Reading a Binder Interface One Substitution at a Time

The surface in question is a patch where helix meets loop on a metal-binding protein from Pseudomonadota. It offers a cysteine-bearing stretch with exposed backbone, a methionine-lined loop, a helix with basic and polar side chains, and a few acidic residues near the edges. The binder is a 94-residue helical minibinder that lays its third helix across the middle of this patch, with helices 2 and 4 and a loop reaching the sides. The structures and the binding effects described here are all computed; they are plausible, but nothing has been measured.

The target sequence, which may be one domain of the protein, is: MRRPLLALALGLGLAGVAAAESATLTVHKDPNCGCCGAWVEHMTAAGFRVEVRNTHDLVSVKQAHGVPRGLASCHTAVIEGHVIEGHVPAEDVRRFLAEARSGEGLAVPGMPVGSPGMEVPGHGTDDYQVVRFRAGESGGEVYSRHP

The starting binder, the first running best, is: RRRRNLSPAERERRVRRILRRYARFLERRTGGPYDEELFERRLAQLLKVRDNEELWKEYLQMEAQQFLLLHGHSSSFSDAERQFMERLTEEYFE

In silico complex, binder last:
């Protein structure tokens, strides 16, 4: 009867990790948007739990979430209360979520060729920026540059 | 669907014709200007992906939604308006 000490060490390491990785990325997109779907696949492959909301009225979604008019893209996602607008690389989203303040979001304006979900065979990658913004405000700041 | 062997100049003229109709549609629908700088930028994008019908439809749909947002419109496009934009792409790819 000499086995009571092993049970205590196993309880501490598992509970903390599992709770940190359960946030859902809700993606609003047109039902027929192929590049939006490809971005969903990119985020899923990177380990995000993704839920898709198909809509024909993305204008209302963007207005409700305070997406700045000059930063709009073909889809709008939300995770932990933060807006992720367009083809934002998963590594930028993960880094941003570790430091983000309430009301902040990320955007990749438009649909740059070569951004995640926008890979076009034979066409490298456009120069594009990930922009950090505050919901309801105009403009934002460069968060990262790609390639 | 019919695929044509167009010279670069013929392709550009066809894309310009399609894009002019799209630009006029957006101006009428939103009241916002589709100026020459925007036109030339969009022309370059469409020519870059000239063999990808799905991407054409997606670029035109995304820009149209951005135009509604930029010009203060809260209503989305009707089914008929979305079909009009899709037909413009299909006409190029016929």

In the starting model, the binder's Glu58 and Met62 sit near the target's cysteines and Met111, Tyr59 reaches Met111 and Met118, and Leu69 lies against the target's Lys62, Gln63 and Arg69. Lys48 on helix 2 pairs with the target's Asp126, and Arg82 on helix 4 rests on its His56. Each trial changes the running best, and its substitutions are kept only if the result is predicted to bind better.

The first trial makes three substitutions at one end of the interface: isoleucine in place of Leu69, alanine in place of Leu70, and arginine in place of Ser76. Leu69 packs against the target's Lys62, Gln63 and Arg69, Leu70 also touches that Arg69, and Ser76, in a loop, touches the target's Asp57. Scoring of the triple substitution against the target places it far below the running best, as a prediction. The model gives no reliable placement for any of the three new side chains, so the contacts cannot say which one is at fault. The starting design remains the running best.

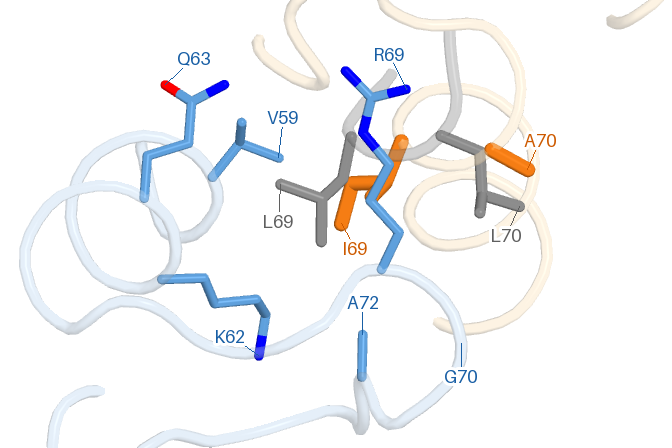
Isoleucine at 69 and alanine at 70 (new side chains orange, old ones gray) beside the target's Lys62, Gln63 and Arg69 (blue). In every panel, a dashed line is a polar contact in that particular model; the text counts only contacts that most of the models share.

The second trial is a single substitution, phenylalanine in place of Tyr59 on helix 3. The tyrosine packs on the target's Met111 and Met118 and its side chain hydrogen-bonds to the backbone of Met111. Applied to the running best, this substitution is predicted to disfavor binding. Phenylalanine still packs on Met111, but the hydrogen bond and the contact with Met118 are gone. As the two residues differ only by a hydroxyl, the loss of that polar group is the likely reason. Tyr59 stays.

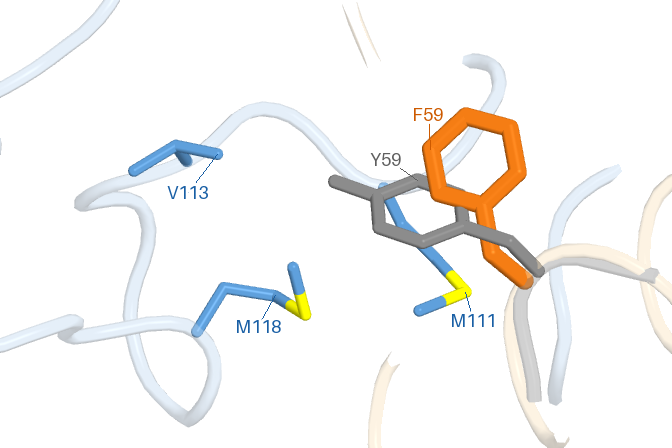
Phenylalanine in place of Tyr59, with the target's Met111, Val113 and Met118.

The third trial repeats phenylalanine at Tyr59 and adds leucine in place of Glu58 and leucine in place of Met62. Glu58 packs on the target's Cys33, Cys35 and Met111 while its side chain hydrogen-bonds to the backbone of Gly34 and Cys35; Met62 packs on Ser73, Cys74, Gly110 and Met111. For binding to the target, the combination is predicted to be very harmful. None of the three new side chains has a dependable position in the model. Leucine cannot replace glutamate's hydrogen bonds, which probably contributes, but the trial does not separate the three effects. The starting design is still the running best.

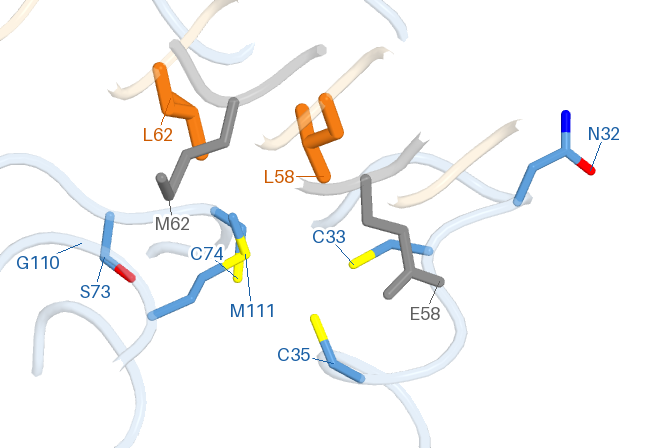
Leucine in place of Glu58 and of Met62, near the target's Cys33, Cys35, Cys74 and Met111.

The fourth trial pairs methionine in place of Gln61 with alanine in place of Leu70. Gln61 has no steady contact with the target, and Leu70 packs on the target's Arg69. Predicted binding after the pair is stronger. Met61 still makes no steady contact, while the backbone of Ala70 now hydrogen-bonds to the target's Arg69, and the binder's Arg82 gains a hydrogen bond to the backbone of His56. The small alanine may suit this spot because the backbone can do the work there, though the pair was not tested separately. Both substitutions carry forward into the new running best.

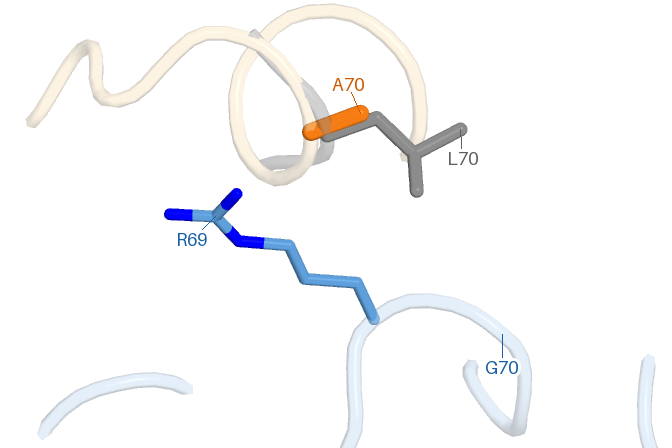
Alanine in place of Leu70, beside the target's Arg69 and Gly70.

The fifth trial puts arginine in place of Lys48, isoleucine in place of Glu58 and leucine in place of Gln65. Lys48 packs on the target's Val113 and forms a salt bridge with Asp126, Glu58 holds the backbone of Gly34 and Cys35, and Gln65 packs on Val59. Scoring of this trio against the target places it far below the running best, again by prediction. Arg48 keeps the salt bridge and adds hydrogen bonds at His123, and Leu65 packs on Leu58 of the target. Ile58 touches Cys33, Cys35 and Met111 but has lost both hydrogen bonds. That loss of polar contact is the clearest likely cause, though not an isolated one. The running best is unchanged.

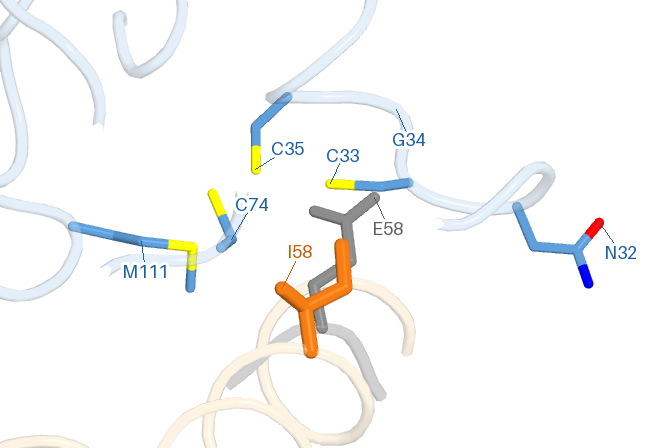
Isoleucine in place of Glu58, with the target's Cys33, Gly34, Cys35 and Met111.

The sixth trial combines methionine in place of Glu54 with lysine in place of Arg82. Glu54 makes only marginal contact with the target's Asn32 and Gly34. Arg82 forms a salt bridge with Asp30, packs on His56 and hydrogen-bonds to that residue's backbone. Applied to the running best, the pair is predicted to disfavor binding. Met54 finds no steady contact, and Lys82 keeps only a hydrogen bond to His56. Lysine carries the same charge as arginine but offers fewer groups for hydrogen bonding, which may explain part of the loss. Glu54 and Arg82 stay.

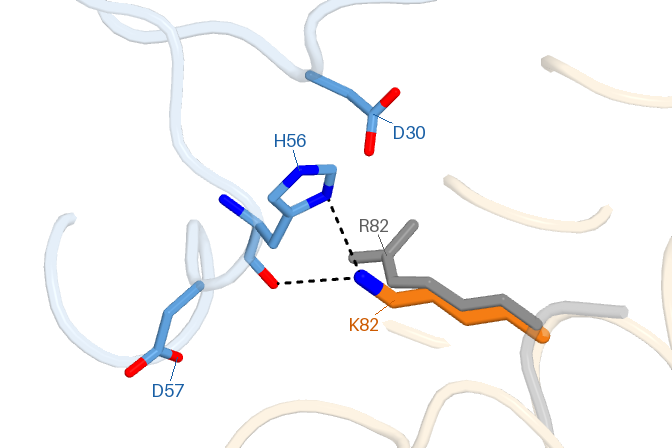
Lysine in place of Arg82, near the target's Asp30, His56 and Asp57, in the trial that also changes Glu54.

The seventh trial places methionine for Gln45, tryptophan for Tyr59 and leucine for Gln66. Gln45 has no steady contact, Tyr59 makes its hydrogen bond and methionine contacts, and the side chain of Gln66 hydrogen-bonds to the backbone of the target's Ala72. For binding to the target, the three together are predicted to be very harmful. Trp59 packs on Met118 but loses Met111 altogether, and Leu66 packs on Ala72 and Ser73 without the hydrogen bond. Some new contacts appear on helix 2, while Met62 gives up Ser73 and Gly110. The extra bulk of tryptophan may crowd the site, but the blame cannot be assigned. The running best holds.

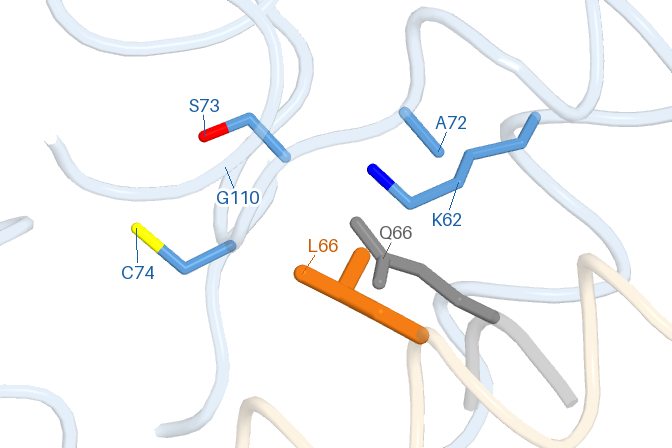
Leucine in place of Gln66, with the target's Ala72 and Ser73.

The eighth trial changes Leu69 to glutamine and Arg82 to serine. Leu69 packs on the target's Lys62, Gln63 and Arg69, with a backbone hydrogen bond to Arg69; Arg82 has the Asp30 and His56 contacts already described. Predicted binding after this pair is much weaker. Gln69 hydrogen-bonds to the backbone of Val67 and still touches Arg69, but leaves Lys62 and Gln63. Ser82 makes no steady contact, being too short and uncharged to replace arginine's salt bridge. Contacts from the binder's Leu68, Ser74 and Ser76 also disappear. Leu69 and Arg82 remain.

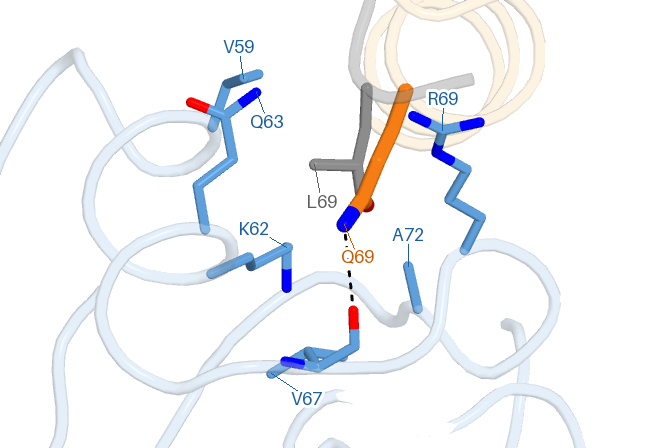
Glutamine in place of Leu69, near the target's Lys62, Gln63, Val67 and Arg69.

The ninth trial puts alanine in place of Val49 and methionine in place of Ala70. Val49 grazes the target's Val113, and Ala70 offers its backbone hydrogen bond to Arg69. Scoring of the pair against the target places it far below the running best in the prediction. Ala49 has only a faint contact with His123, and Met70 a faint one with Arg69, its backbone bond gone. Elsewhere, Lys48 leaves Val113 and Glu58 leaves Cys33. A larger side chain at 70 may disturb the backbone contact, although Val49 changed as well. Ala70 is retained.

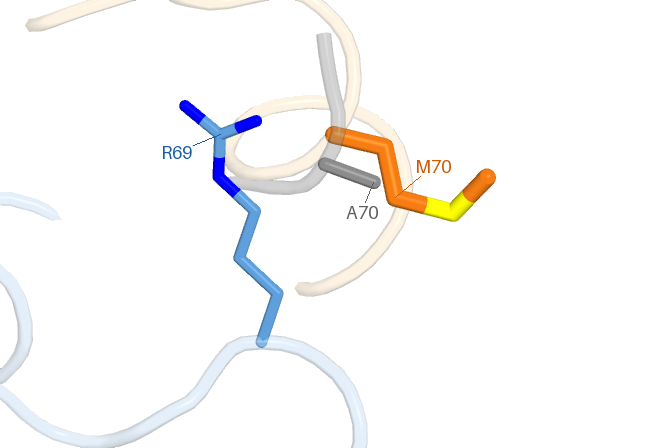
Methionine in place of Ala70, beside the target's Arg69.

The tenth trial returns to lysine in place of Arg82, now with leucine in place of Gln45. Arg82 again starts with its salt bridge to Asp30 and its contacts at His56, and Gln45 with nothing steady. Applied to the running best, the pair is predicted to disfavor binding strongly. Here Lys82 keeps the salt bridge and a hydrogen bond to His56, but loses the packing and the bond to the backbone. Leu45 makes no steady contact, so the contacts do not account for the size of the drop. The running best stays as it was.

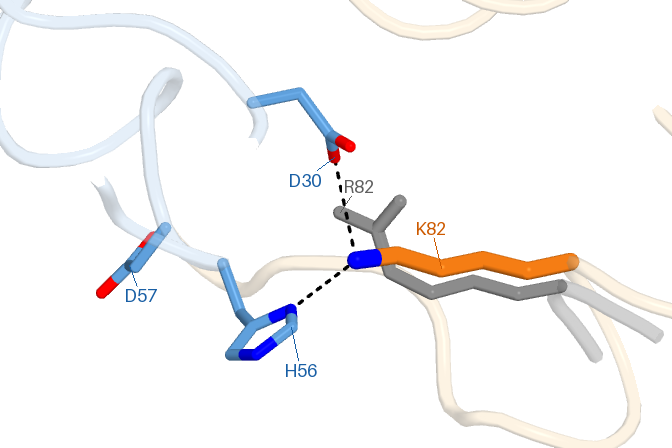
Lysine in place of Arg82, with the target's Asp30 and His56, in the trial that also changes Gln45.

The eleventh trial puts asparagine in place of Leu55 and proline in place of Glu58, both on helix 3. Leu55 packs on the target's Met118, and Glu58 hydrogen-bonds to the backbone of Gly34 and Cys35. For binding to the target, the pair is predicted to be very harmful. Neither new residue is placed with any certainty. Proline tends to break helices and has no carboxylate, so it is a likely culprit, but asparagine's effect remains unseparated. Leu55 and Glu58 are kept.

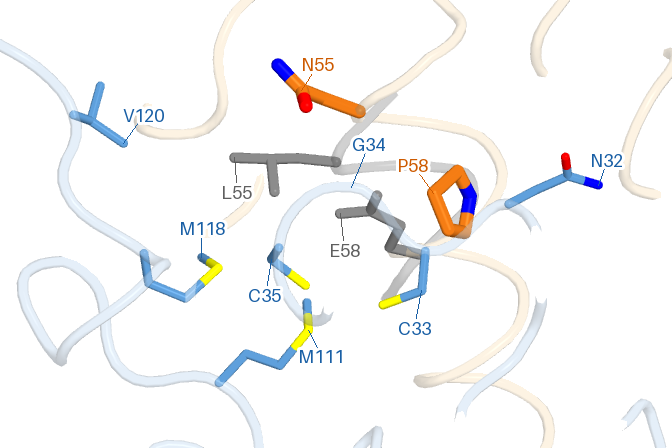
Asparagine in place of Leu55 and proline in place of Glu58, near the target's Cys33, Cys35, Met111 and Met118.

The twelfth trial is a single substitution, proline in place of Ser74 in the loop after helix 3. The backbone of Ser74 hydrogen-bonds to the target's Ser60. Predicted binding after this change is much weaker. The model nevertheless keeps the backbone bond to Ser60, and the only listed loss is Arg82's hydrogen bond to the backbone of His56. The contacts do not explain so large an effect. Ser74 stays.

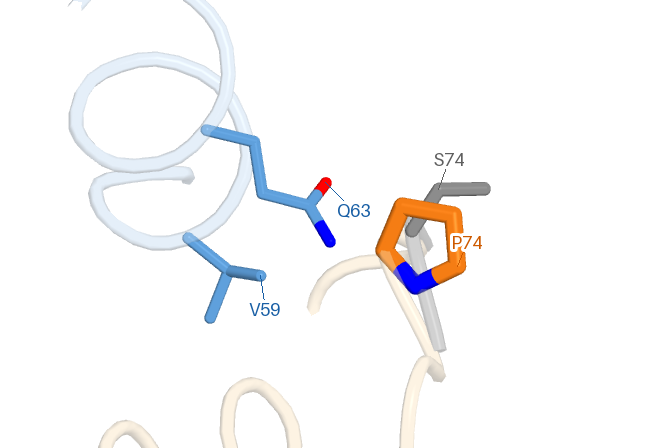
Proline in place of Ser74, with the target's Val59 and Gln63.

The thirteenth trial makes three changes: valine for Met62, aspartate for Leu69 and tyrosine for Ser76. Met62 packs on the target's Ser73, Cys74, Gly110 and Met111, Leu69 covers Lys62, Gln63 and Arg69, and Ser76 hydrogen-bonds to the backbone of His56 and touches Asp57. Scoring of the trio against the target places it far below the running best, by prediction. The smaller Val62 reaches only Cys74 and Met111. Asp69 gains a salt bridge with Arg69 but leaves Lys62 and Gln63, and Tyr76 has just a weak contact with Val59. A new charge pair evidently does not rescue the set, whichever change costs most. All three original residues remain.

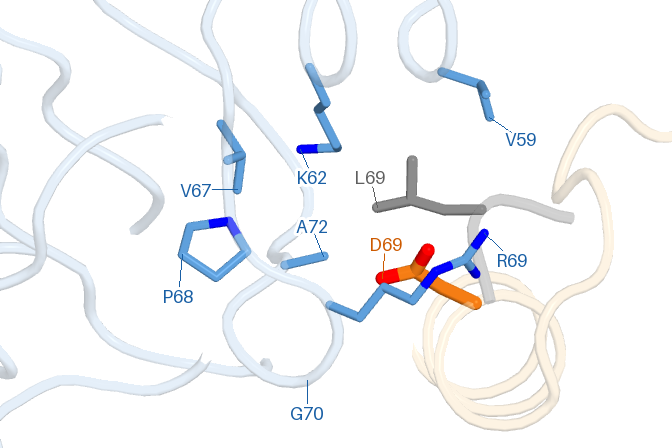
Aspartate in place of Leu69, near the target's Lys62, Val67 and Arg69.

The fourteenth trial is glutamine in place of Glu54, alone. Glu54 makes only slight contact with the target's Asn32 and Gly34. Applied to the running best, this substitution is predicted to favor binding. The side chain of Gln54 hydrogen-bonds to the backbone of Asn32, while Arg82 loses its bond to the backbone of His56. A neutral, polar side chain probably suits this spot better than a charged one. Gln54 joins Met61 and Ala70 in the new running best.

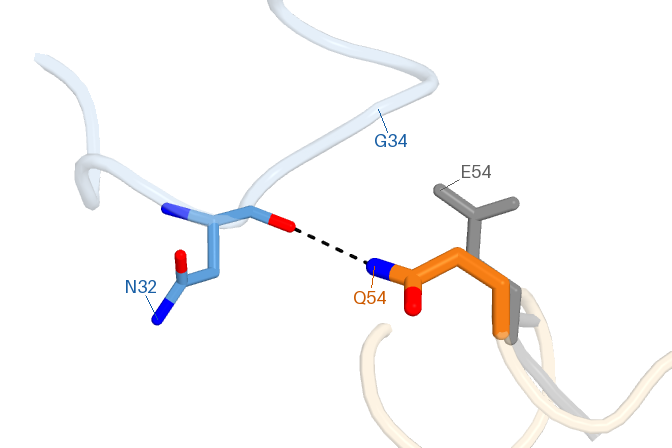
Glutamine in place of Glu54, with the target's Asn32 and Gly34.

The fifteenth trial puts phenylalanine in place of Met62 and alanine in place of Gln83. Met62 has its four contacts around Cys74 and Met111, and Gln83 has none that are steady. For binding to the target, the pair is predicted to be very harmful. Phe62 keeps all four contacts and adds Ala72, yet Gln65 loses Leu58 and Gln66 loses both its hydrogen bond and its packing at Ala72. The bulky ring may displace its neighbors, though the change at 83 is not excluded. Met62 and Gln83 stay.

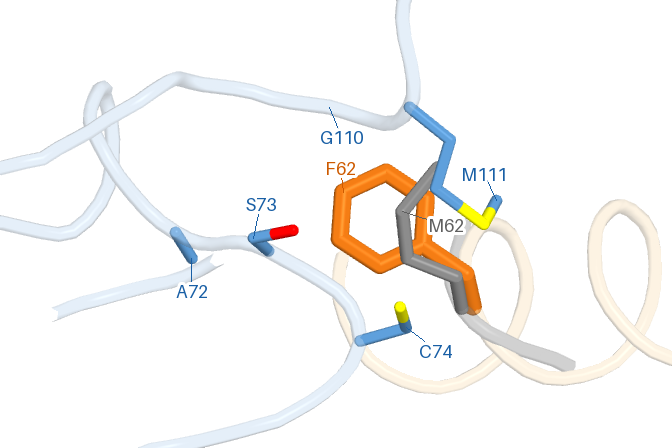
Phenylalanine in place of Met62, with the target's Ala72, Ser73, Cys74 and Met111.

The sixteenth trial changes Ala64 to glycine and Phe77 to proline. Neither original residue touches the target steadily. Predicted binding after the pair is weaker. The new residues make no steady contact either. Ser76 gains hydrogen bonds at the target's Asp57, Leu58 and Val59, while Leu69 loses its backbone bond to Arg69. Glycine tends to loosen helices, which may matter at 64, but the contacts do not settle it. Neither change is kept.

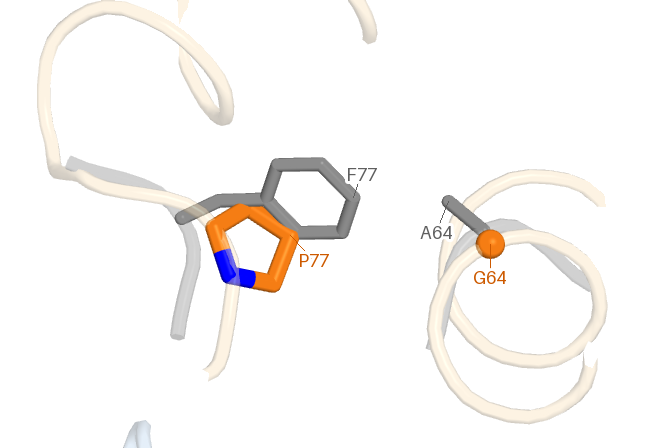
Glycine in place of Ala64 and proline in place of Phe77, with no target residue close enough to be drawn.

The seventeenth trial brings back proline in place of Phe77, now with arginine in place of Lys57 and aspartate in place of Glu58. Lys57 and Phe77 have no steady contact; Glu58 packs on the target's Cys33 and hydrogen-bonds to the backbone of Gly34 and Cys35. Scoring of the trio against the target places it above the running best, as a prediction. Asp58 keeps both hydrogen bonds and packs on Cys33, Cys35 and Met111. Gln54 also packs on Gly34, Lys48 on His123, and Ser76 bonds to the backbone of Leu58. Aspartate retains the charge in a shorter side chain, which seems to fit here, but the gain belongs to the trio. All three substitutions carry forward.

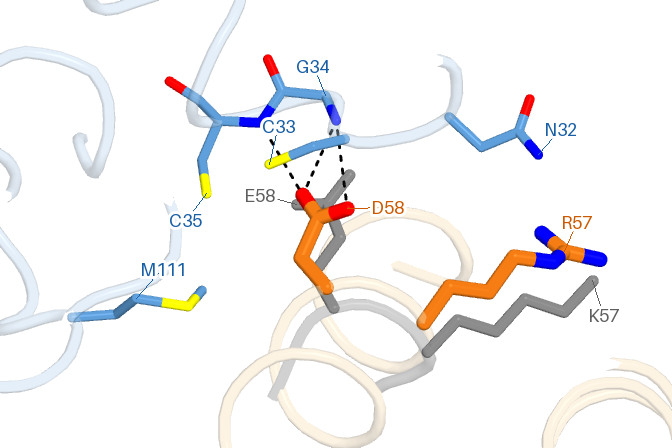
Aspartate in place of Glu58 and arginine in place of Lys57, near the target's Cys33, Gly34, Cys35 and Met111.

The eighteenth trial tests serine in place of Asp58, alone. Asp58 packs on the target's Cys33, Cys35 and Met111 and hydrogen-bonds to the backbone of Gly34 and Cys35. Applied to the running best, the substitution is predicted to disfavor binding. Ser58 touches only Met111, and Gln54 loses its bond to Asn32, despite small gains from Leu55 and Ser74. Serine is polar but lacks the carboxylate, which is the likely reason. Asp58 stays.

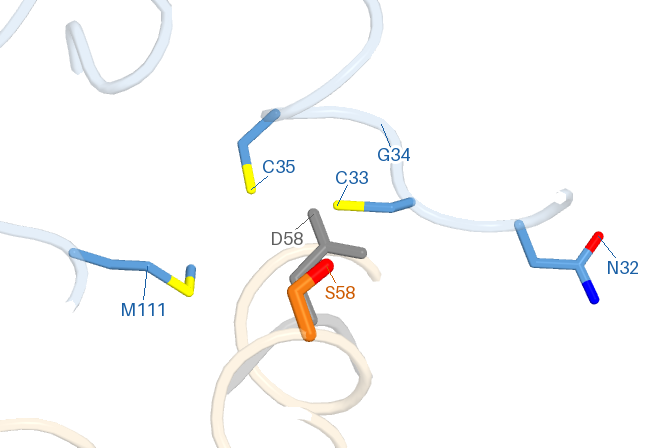
Serine in place of Asp58, with the target's Cys33, Gly34, Cys35 and Met111.

The overall best is therefore the design from the seventeenth trial, predicted to bind far better than the start. It carries Gln54, Arg57, Asp58, Met61, Ala70 and Pro77, and its sequence is: RRRRNLSPAERERRVRRILRRYARFLERRTGGPYDEELFERRLAQLLKVRDNEQLWRDYLMMEAQQFLLAHGHSSSPSDAERQFMERLTEEYFE

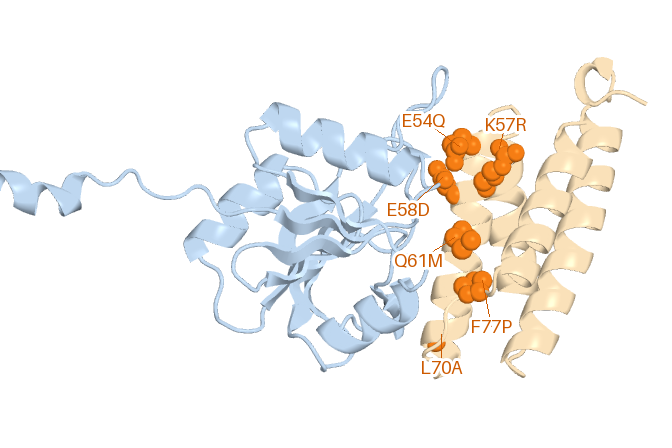
The whole final complex, with the target in pale blue, the binder in pale orange, and the side chains that differ from the start as orange spheres.

What this target wants, as far as the predictions go, is a third helix that meets exposed backbone with polar groups and meets the methionines and cysteines with well-fitted packing. Position 58 is the clearest case. The predictions favor an acidic side chain there, glutamate or aspartate, facing the backbone of the target's Gly34 and Cys35; serine alone weakens predicted binding, and leucine, isoleucine and proline all appear in losing combinations. Position 59 favors tyrosine, since removing its hydroxyl alone is costly. Position 54 favors glutamine, which bonds to the backbone of Asn32.

Other preferences are less certain because the substitutions came in groups. Position 62 seems to want methionine: leucine, valine and phenylalanine all fail in company. Leucine at 69 looks preferable to isoleucine, glutamine or aspartate, and arginine at 82 to lysine or serine, with the same caution. Alanine at 70 sits in two improved designs, but it also appears in the failed first trial, so it helps only in the right setting. Proline at 77 likewise loses in one combination and wins in another.

The predictions advise against trading a hydrogen-bonding side chain at 58 or 59 for a greasy one, even where packing survives, and against proline at 74. They also caution that added contacts, such as those of phenylalanine at 62 or the salt bridge of aspartate at 69, do not guarantee a better binder.